User: How does an antibody grip a surface where greasy side chains lie among charged and polar ones? That is the problem at this site on a bacterial DUF2846 domain-containing protein.

Target: MATGGTLILERNSERDIKFRDMYVLVDDMPEENVLFGQSLEVPLAPGEHRLRITNRLFHDEATFTVHEGETVRFTGINVLKPGVLNLVAMASGGVVYKPVLERN

Starting Fv: VH: QVQLLQGGAGLLKPSETLSLTCAVYGGSISFYLWSWIRQPPGKGLEWIGEIFYEGDINYNPSLESRISISVDTSKNQVFLRVRFVTAADTAVYFCSGPPVLGPDTHRLDIWGQGTMVTVSS VL: DIVMTQSPLSLPVTPGEPASISCRSSQSLLASNGNSYLVWYLQKPGQAPHLLIYLASNRASGVPGRFSGSGSGTDFTLKISRVEVEDVGVYYCMQTRRLPYTFGQGTKLEIK

In silico complex, binder last:
């Protein structure tokens, strides 16, 4: 019996600011905190769905369609703002972590 | 040594708009995730919402239709507006927040002195 | 919304004696990262609240060692090993596991 598909969200990119929390919201489901090196696996009915990630400062979101038997994969990444990638900028408190969703 | 100085109108009539300011000294508003919290006289605390500088805003759903939180970067200030006030909005209003650098923002480290707001009946 | 319930609501103590305040949440505050998102504040008379404990058990900077927090999930405790006169005020717990953030109703600590 077909039961729909699966969403997988992973935090495994080398670009990720690993210590920073990431909160993941799928449709209207309860929000989950996903650490670097963890993944979230969510069974979903066929059709259109929403995926949102946030670190409480910024968010990113995507809509996607799940087909019967399909696995849809995203990587969530807390990325430093472009052009601010040194220890001095981080120590000054001027660095901001921006979450990015990338579809695999 | 960041310091918060609160200001704004303290006495309102029903249906008016409450406007409060939180001025930040000794650091930039971009260093903190800013919350507004209120406390009716003799009662407990209620979280109103939060804003990050040029990032996200989150509101308490119970108030969301009537509130807005904003910033003015040129003045280094955070603002709260509550529309259509009633006597139930009478409270001391605080601005507060944690620094944004680090693993999370799950606490309120610094607090303003509070502004008493009274809505006449 | 997660409901936070404190007990006792009023806590008279003699200086030098221990005190213990309970906070219970209607839902688990434990996240997948192993942290429980529970915060303690003290509001001294006439002042804004100030941070005592975060992540259930971490003392904030400048908080005396006589304050300690414990617990995980739904049941949390703030302890004061030896109450001092300056500890009077209202103690609040707060959860940050889910929006909106919510506070307990407060525990008023008084010297008797």
């Amino acid at each position: 019996m077909a039961t729909g598909g699966t969403l997988i969200l992973e935090r495994n990119s080398e670009r990720d600011i690993k210590f920073r929390d990431m909160y993941v919201l799928v449709d209207d489901m309860p929000e989950e905190n996903v650490l670097f090196g963890q993944s979230l696996e969510v069974p979903l009915a066929p059709g259109e769905h929403r995926l949102r990630i946030t670190n409480r400062l910024f968010h990113d979101e995507a809509t996607f369609t799940v087909h019967e038997g399909e696995t849809v994969r995203f990587t969530g990444i807390n990325v430093l703002k472009p052009g601010v990638l040194n220890l001095v900028a981080m120590a000054s408190g001027g660095v901001v972590y921006k979450p990015v969703l990338e579809r695999n | 040594q960041v310091q918060l100085l609160q200001g704004g109108a303290g006495l309102l009539k029903p249906s008016e708009t409450l406007s409060l300011t939180c001025a930040v000294y000794g650091g930039s508003i971009s260093f903190y995730l800013w919350s507004w919290i209120r406390q009716p006289p003799g009662k407990g605390l209620e979280w109103i919402g939060e804003i990050f500088y040029e990032g996200d805003i989150n509101y308490n759903p119970s108030l969301e239709s009537r509130i807005s939180i904003s910033v003015d970067t040129s003045k280094n200030q955070v603002f709260l507006r509550v529309r259509f006030v009633t006597a139930a909005d009478t409270a001391v209003y605080f601005c507060s927040g944690p620094p944004v650098l680090g693993p999370d923002t799950h606490r309120l480290d610094i607090w303003g002195q509070g502004t008493m707001v009274t809505v006449s009946s | 919304d997660i409901v936070m319930t404190q007990s006792p609501l009023s806590l008279p103590v003699t200086p030098g004696e221990p005190a213990s305040i309970s906070c219970r949440s209607s839902q688990s505050l434990l996240a997948s990262n192993g942290n429980s998102y529970l915060v303690w504040y003290l509001q001294k008379p006439g002042q804004a609240p100030h941070l005592l404990i975060y992540l259930a058990s971490n003392r904030a900077s400048g908080v005396p060692g006589r304050f300690s927090g414990s617990g995980s999930g739904t049941d949390f405790t703030l302890k004061i090993s030896r109450v001092e006169v300056e500890d009077v005020g209202v103690y609040y717990c707060m959860q940050t596991r889910r929006l909106p953030y919510t506070f307990g109703q407060g525990t008023k600590l008084e010297i008797k």

Advisor: It has to cover the greasy parts while giving buried polar groups partners. All structures and binding effects here are computed, so they may be mistaken. Numbering is sequential along each chain; binder residues are marked VH or VL, and unmarked ones are the target's.

User: The backbone of VH G102 hydrogen-bonds to R20 and Y97, while VL R98 rests on P30 and bonds to E31's backbone. Would VH G102A with VL R98N be predicted to bind any differently from the start?

Advisor: Yes, more weakly, so the start remains the running best. The alanine keeps only the R20 bond, and the asparagine just grazes E31, probably for lack of reach. Either loss could matter.

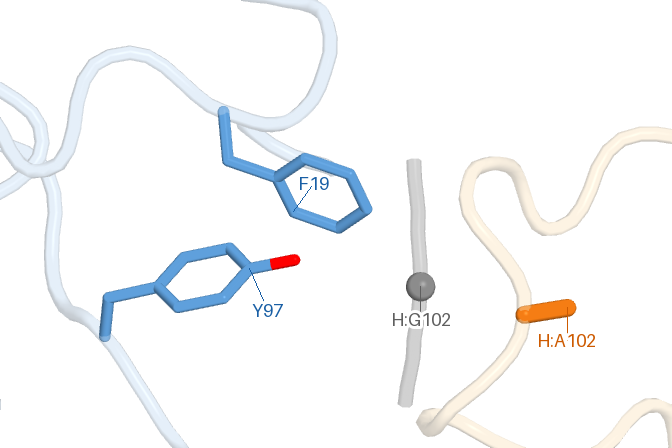
VH G102A near F19 and Y97, with the old side chain gray, the new one orange and target residues blue. Each close-up shows one of several predicted models, with close polar atoms joined by dashes; the description keeps to bonds found in a majority of the models.

User: VH F52 lies against L57, F58 and V96. VH D56 hydrogen-bonds to L57 and H59 and touches F58. Do you think VH F52Y with VH D56S pushes predicted affinity up or down?

Advisor: Down, sharply. No reliable binding arrangement emerges, so contacts cannot explain it. A hydroxyl may suit that greasy patch poorly, or serine may be too short.

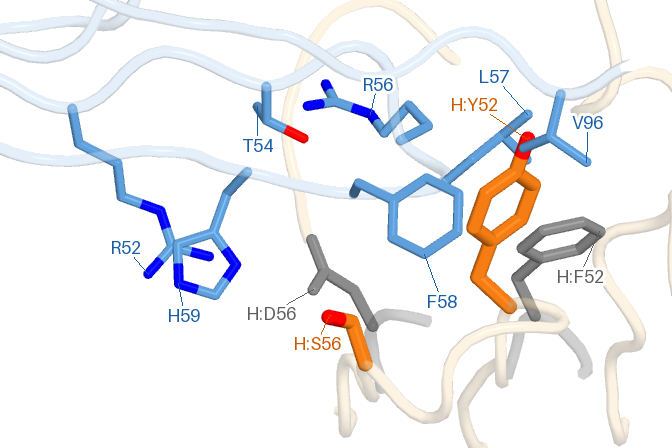
VH D56S and VH F52Y near L57, F58 and H59, overlaid on the earlier design's pose.

User: VH H106 touches and hydrogen-bonds to Y23, and VL N33 leans on L35. Predicted gain, loss or no change from VH H106N with VL N33Y?

Advisor: A gain, and this mutant becomes the running best. The asparagine preserves the Y23 bond, while the tyrosine covers both L35 and Q38. That wider coverage may help, though neither replacement is tested alone.

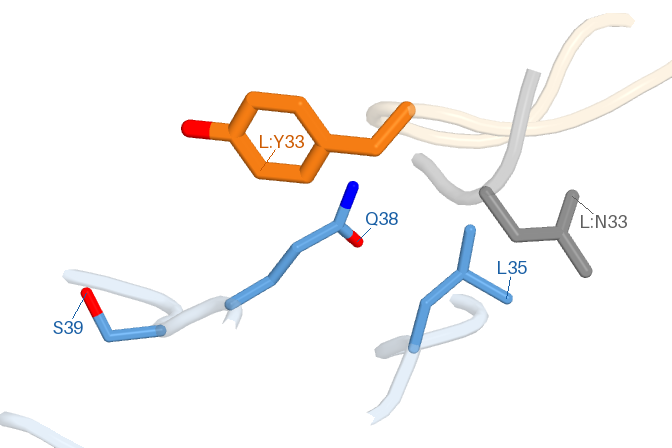
VL N33Y near L35 and Q38, with the old binder overlaid on the new pose.

User: VH F52 now contacts L57 and F58, and VH N106 bonds to Y23. Following VH F52W and VH N106W, how does modelled binding compare with the running best?

Advisor: It is far worse, so both are dropped. The complex is too uncertain to read, but tryptophan may be too bulky at either position.

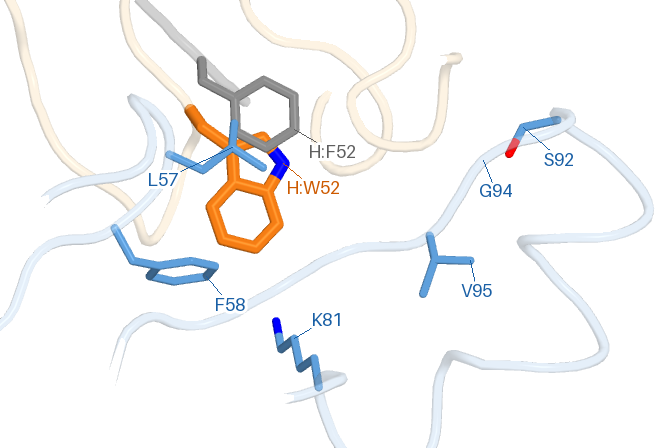
VH F52W near L57, F58 and V95.

User: VH S30 has no lasting contact, and VH G55 brushes L57 and F58. Might VH S30H with VH G55F be expected to bind more poorly?

Advisor: Yes, much poorer binding is expected, again without a trustworthy structure. One guess is that the CDR-H2 turn needs glycine's flexibility or small size.

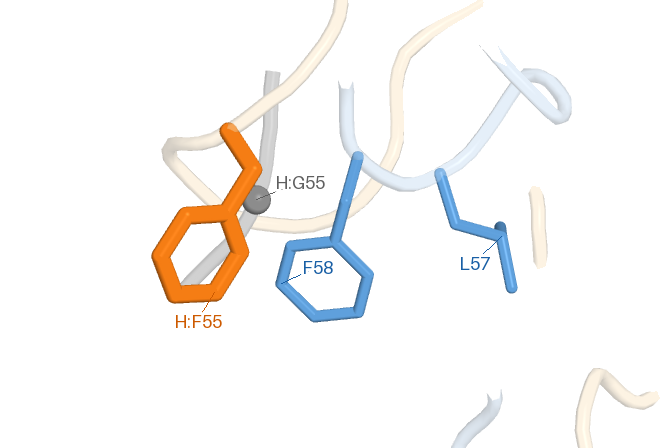
VH G55F beside L57 and F58.

User: VH R107 makes no regular contact, and VL Y33 covers L35 and Q38. Does VH R107G with VL Y33S strengthen the predicted hold?

Advisor: Yes, and this is the new running best. The serine nestles against N33 and L35, its backbone bonding to N33 and Q38. CDR-H3 trades backbone bonds to R20 and D21 for one from VH V100 to Y97, plus a salt bridge from VH D104 to R20. The smaller residues may let both loops settle differently.

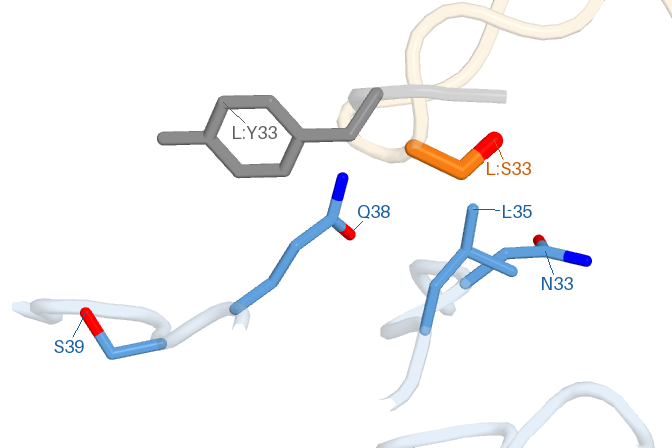
VL Y33S near N33, L35 and Q38.

User: VH F52 still sits against L57 and F58, whereas VH Y53 has no consistent partner. Would VH F52A with VH Y53R alter predicted binding?

Advisor: Yes, weakening it greatly. The alanine reaches only L57, the arginine skims F58, and both VH L33 and VH D56 lose L57. Removing the ring plausibly loosens the whole cluster, despite new contacts elsewhere.

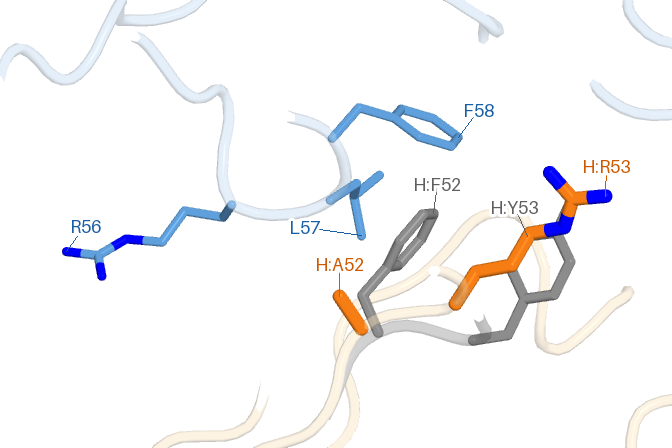
VH Y53R and VH F52A near R56, L57 and F58, with the old binder overlaid on the new pose.

User: VH S30 brushes G94, VH F52 and VH D56 hold the stretch from L57 to H59, and VH V100 contacts L57 and Y97. Which way do VH S30Y, VH F52S, VH D56N and VH V100T together move computed affinity?

Advisor: Far down, and the binder sits differently. The serine and asparagine keep only L57, the threonine grazes R20, and the tyrosine finds no partner. Less greasy cover around L57 and F58 is a likely cause, but no single replacement can be blamed.

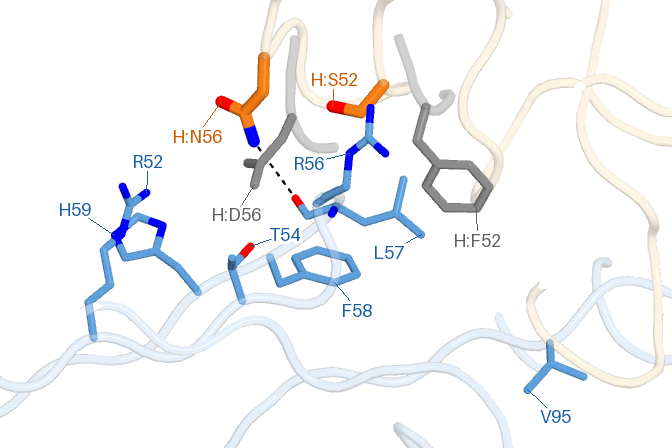
VH D56N and VH F52S near L57, F58 and H59.

User: VH F31 touches G93, VH P98 has no stable contact, VH L101 skims F19 and Y97, and VL S32 hydrogen-bonds to E32 and N33. Is the forecast gain, loss or no change for VH F31N, VH P98S, VH L101F and VL S32K?

Advisor: Gain, and all four enter the running best. The phenylalanine settles on M90, which the asparagine brushes, while VH S98 stays out of contact. The lysine lies along E32, keeping a backbone bond. A ring suits methionine and a positive charge suits this acidic patch, but the credit cannot be divided.

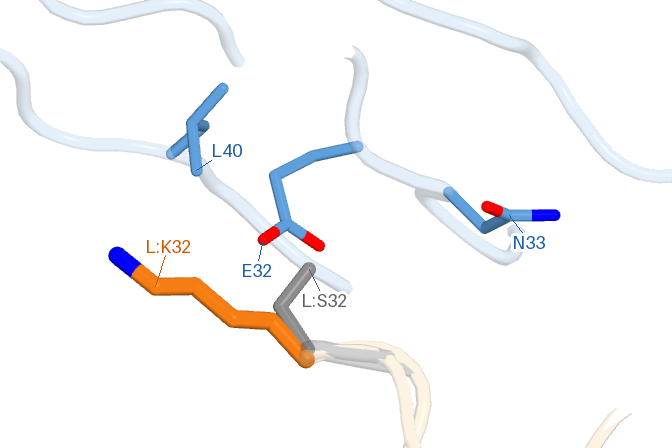
VL S32K near E32, N33 and L40.

User: VH G102 now only skims F19, and VH N106 bonds to Y23. After VH G102Y and VH N106Y, how does predicted binding compare?

Advisor: It is far worse than the running best. VH Y102 meets F19, and VH Y106 bonds to D21 instead of Y23. The new contacts don't explain the drop, though the rings may strain CDR-H3.

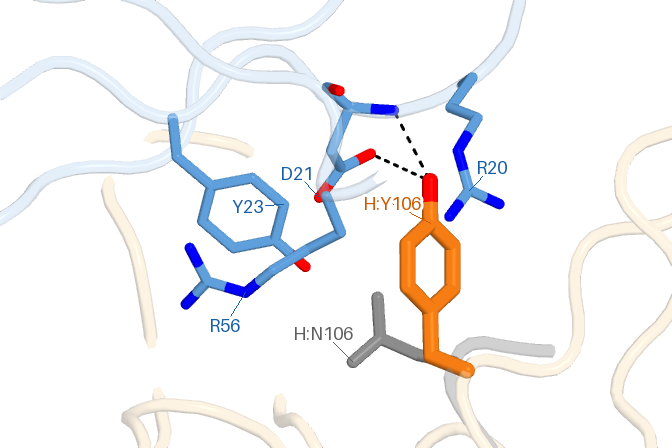
VH N106Y near R20, D21 and Y23.

User: VH D56 engages L57, F58 and H59, while VL Y37 touches and hydrogen-bonds to D21 and N33. Should we expect poorer binding from VH D56S with VL Y37Q?

Advisor: Yes, much poorer in the prediction. The serine bonds to L57 but gives up F58 and H59. The glutamine merely brushes Y23 and N33, and VL S33 loses its backbone bond to N33. Both chains appear to lose polar anchors.

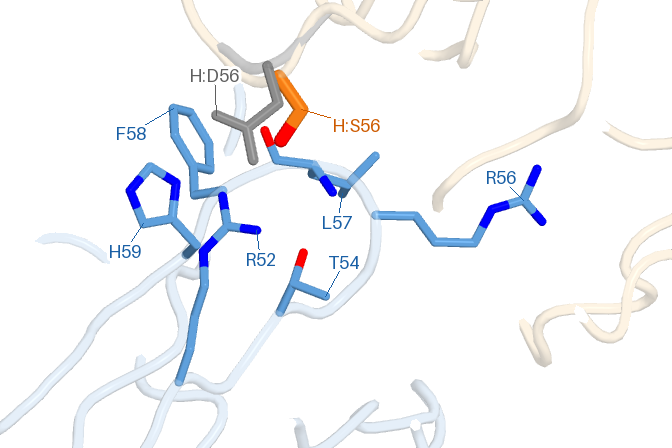
VH D56S near L57, F58 and H59.

User: VH L33 rests against R56 and L57, and VL K32 lies along E32. Does VH L33F with VL K32S tighten the modelled grip?

Advisor: No, it becomes much weaker. The phenylalanine has the same neighbours, and the serine bonds to E32 and N33, so the contacts give no clear reason. The ring may fit poorly, or the lost charge may matter.

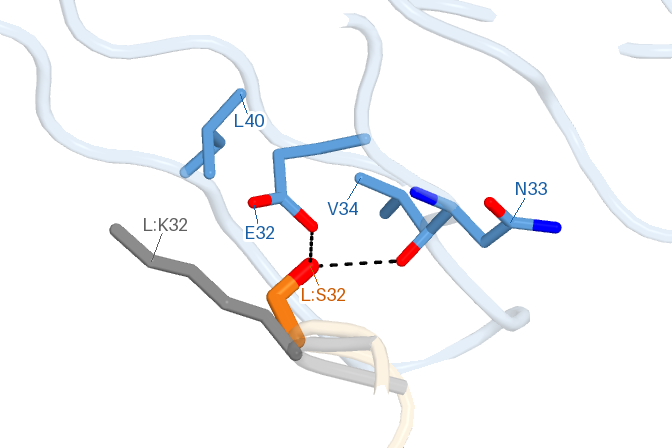
VL K32S near E32, N33 and V34.

User: VH D56 holds L57 through H59. VL R97 forms a salt bridge with E32 and hydrogen-bonds to E31 and N33. Would VH D56R with VL R97G change predicted binding?

Advisor: Yes, it is far weaker. The binder repositions, with the new arginine reaching D21, N55 and Y97, while VH F52 leaves L57 and F58. The glycine holds nothing. A new salt bridge to D21 apparently cannot repay those losses.

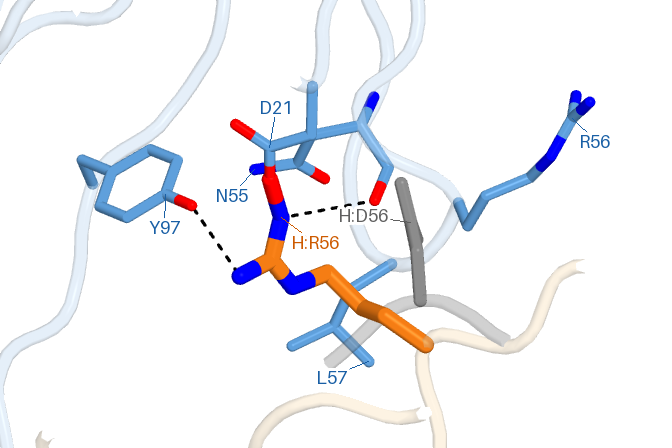
VH D56R near D21, N55 and Y97, with the old binder overlaid on the new pose.

User: VH S30 grazes G93 and G94, and VH L33 sits against R56 and L57. Does VH S30G with VH L33A send expected affinity up or down?

Advisor: Steeply down. The glycine gains a backbone bond to G93, but the alanine scarcely reaches L57, probably leaving a gap.

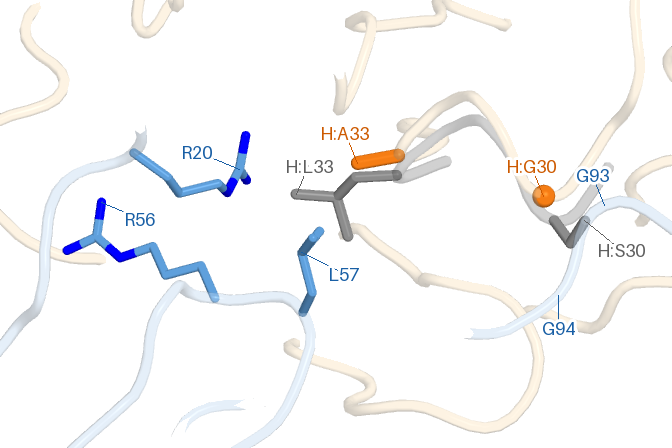
VH S30G and VH L33A near R56, L57, G93 and G94.

User: VH S30 grazes those same glycines, and VH F101 lies on M90. Predicted gain, loss or no change from VH S30G with VH F101L?

Advisor: Essentially no change, so the running best stands. The G93 bond reappears, and the leucine contacts V96, suggesting either greasy residue serves. Since VH S30G seems tolerated here, VH L33A is the likelier cause of the previous loss.

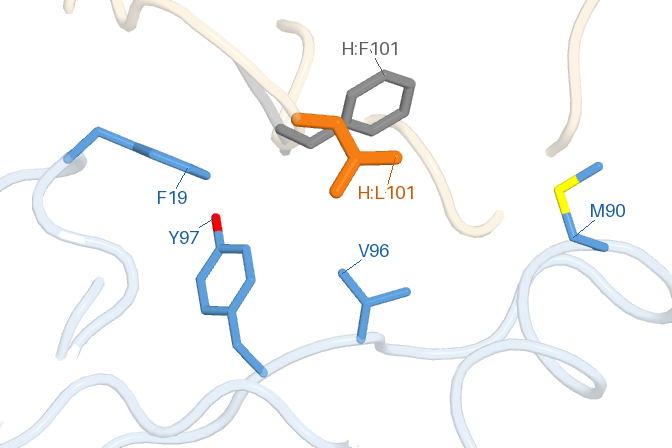
VH F101L near M90, V96 and Y97.

User: VH N31 brushes M90, and VL S33 fits against N33 and L35, with backbone bonds to N33 and Q38. With VH N31Y and VL S33R, how does computed binding compare with the running best?

Advisor: It is far worse. The tyrosine bonds to M90's backbone and touches G93, but the arginine keeps only the Q38 bond, and VL K32 loses its backbone bond to E32. CDR-L1 seems displaced, though hardly by size alone, since tyrosine was accommodated there earlier.

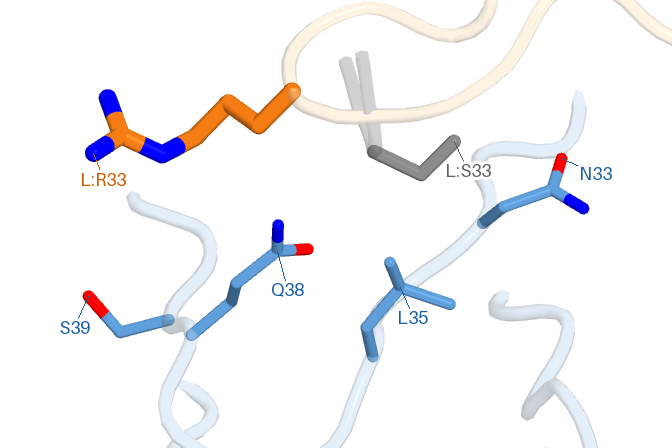
VL S33R near N33, L35 and Q38.

User: Which design is best overall, and what does this target want?

Advisor: The best carries F31N, P98S, L101F, H106N and R107G in VH, with S32K and N33S in VL. It is predicted to bind far better than the start, with a confidently modelled interface.

Final Fv: VH: QVQLLQGGAGLLKPSETLSLTCAVYGGSISNYLWSWIRQPPGKGLEWIGEIFYEGDINYNPSLESRISISVDTSKNQVFLRVRFVTAADTAVYFCSGSPVFGPDTNGLDIWGQGTMVTVSS VL: DIVMTQSPLSLPVTPGEPASISCRSSQSLLAKSGNSYLVWYLQKPGQAPHLLIYLASNRASGVPGRFSGSGSGTDFTLKISRVEVEDVGVYYCMQTRRLPYTFGQGTKLEIK

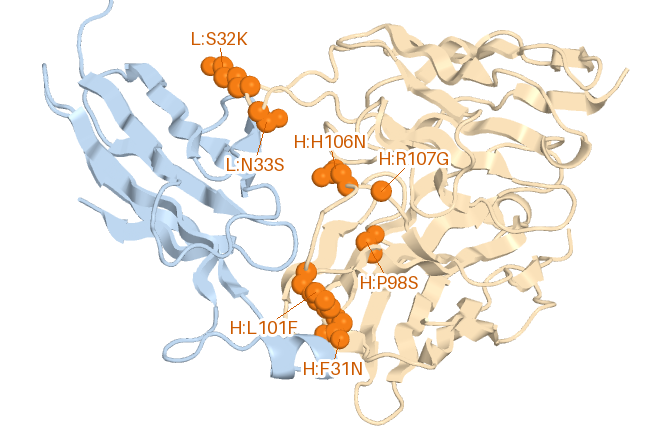
The final complex, with the target pale blue, the binder pale orange and side chains that differ from the start as orange spheres.

Since replacements always come in groups, single-position preferences are inferences. The predictions favor a snug hydrophobic cluster around L57: leucine at VH 33, phenylalanine at VH 52 and valine at VH 100, with aspartate at VH 56 bonding to L57 and H59. VH 101 accepts phenylalanine or leucine.

Around that cluster they favor matched polar partners: VH E50 for R56, VH D104 for R20, VH N106 for Y23, and VL Y37 for D21 and N33. The acidic E31 and E32 suit VL K32, VL R97 and VL R98, while serine at VL 33 allows close backbone pairing with N33.

They argue against replacing VH L33, VH F52 or VH D56, putting large rings at VH 55, VH 102 or VH 106, placing arginine at VL 33, or removing the polar anchors VL Y37 and VL R97.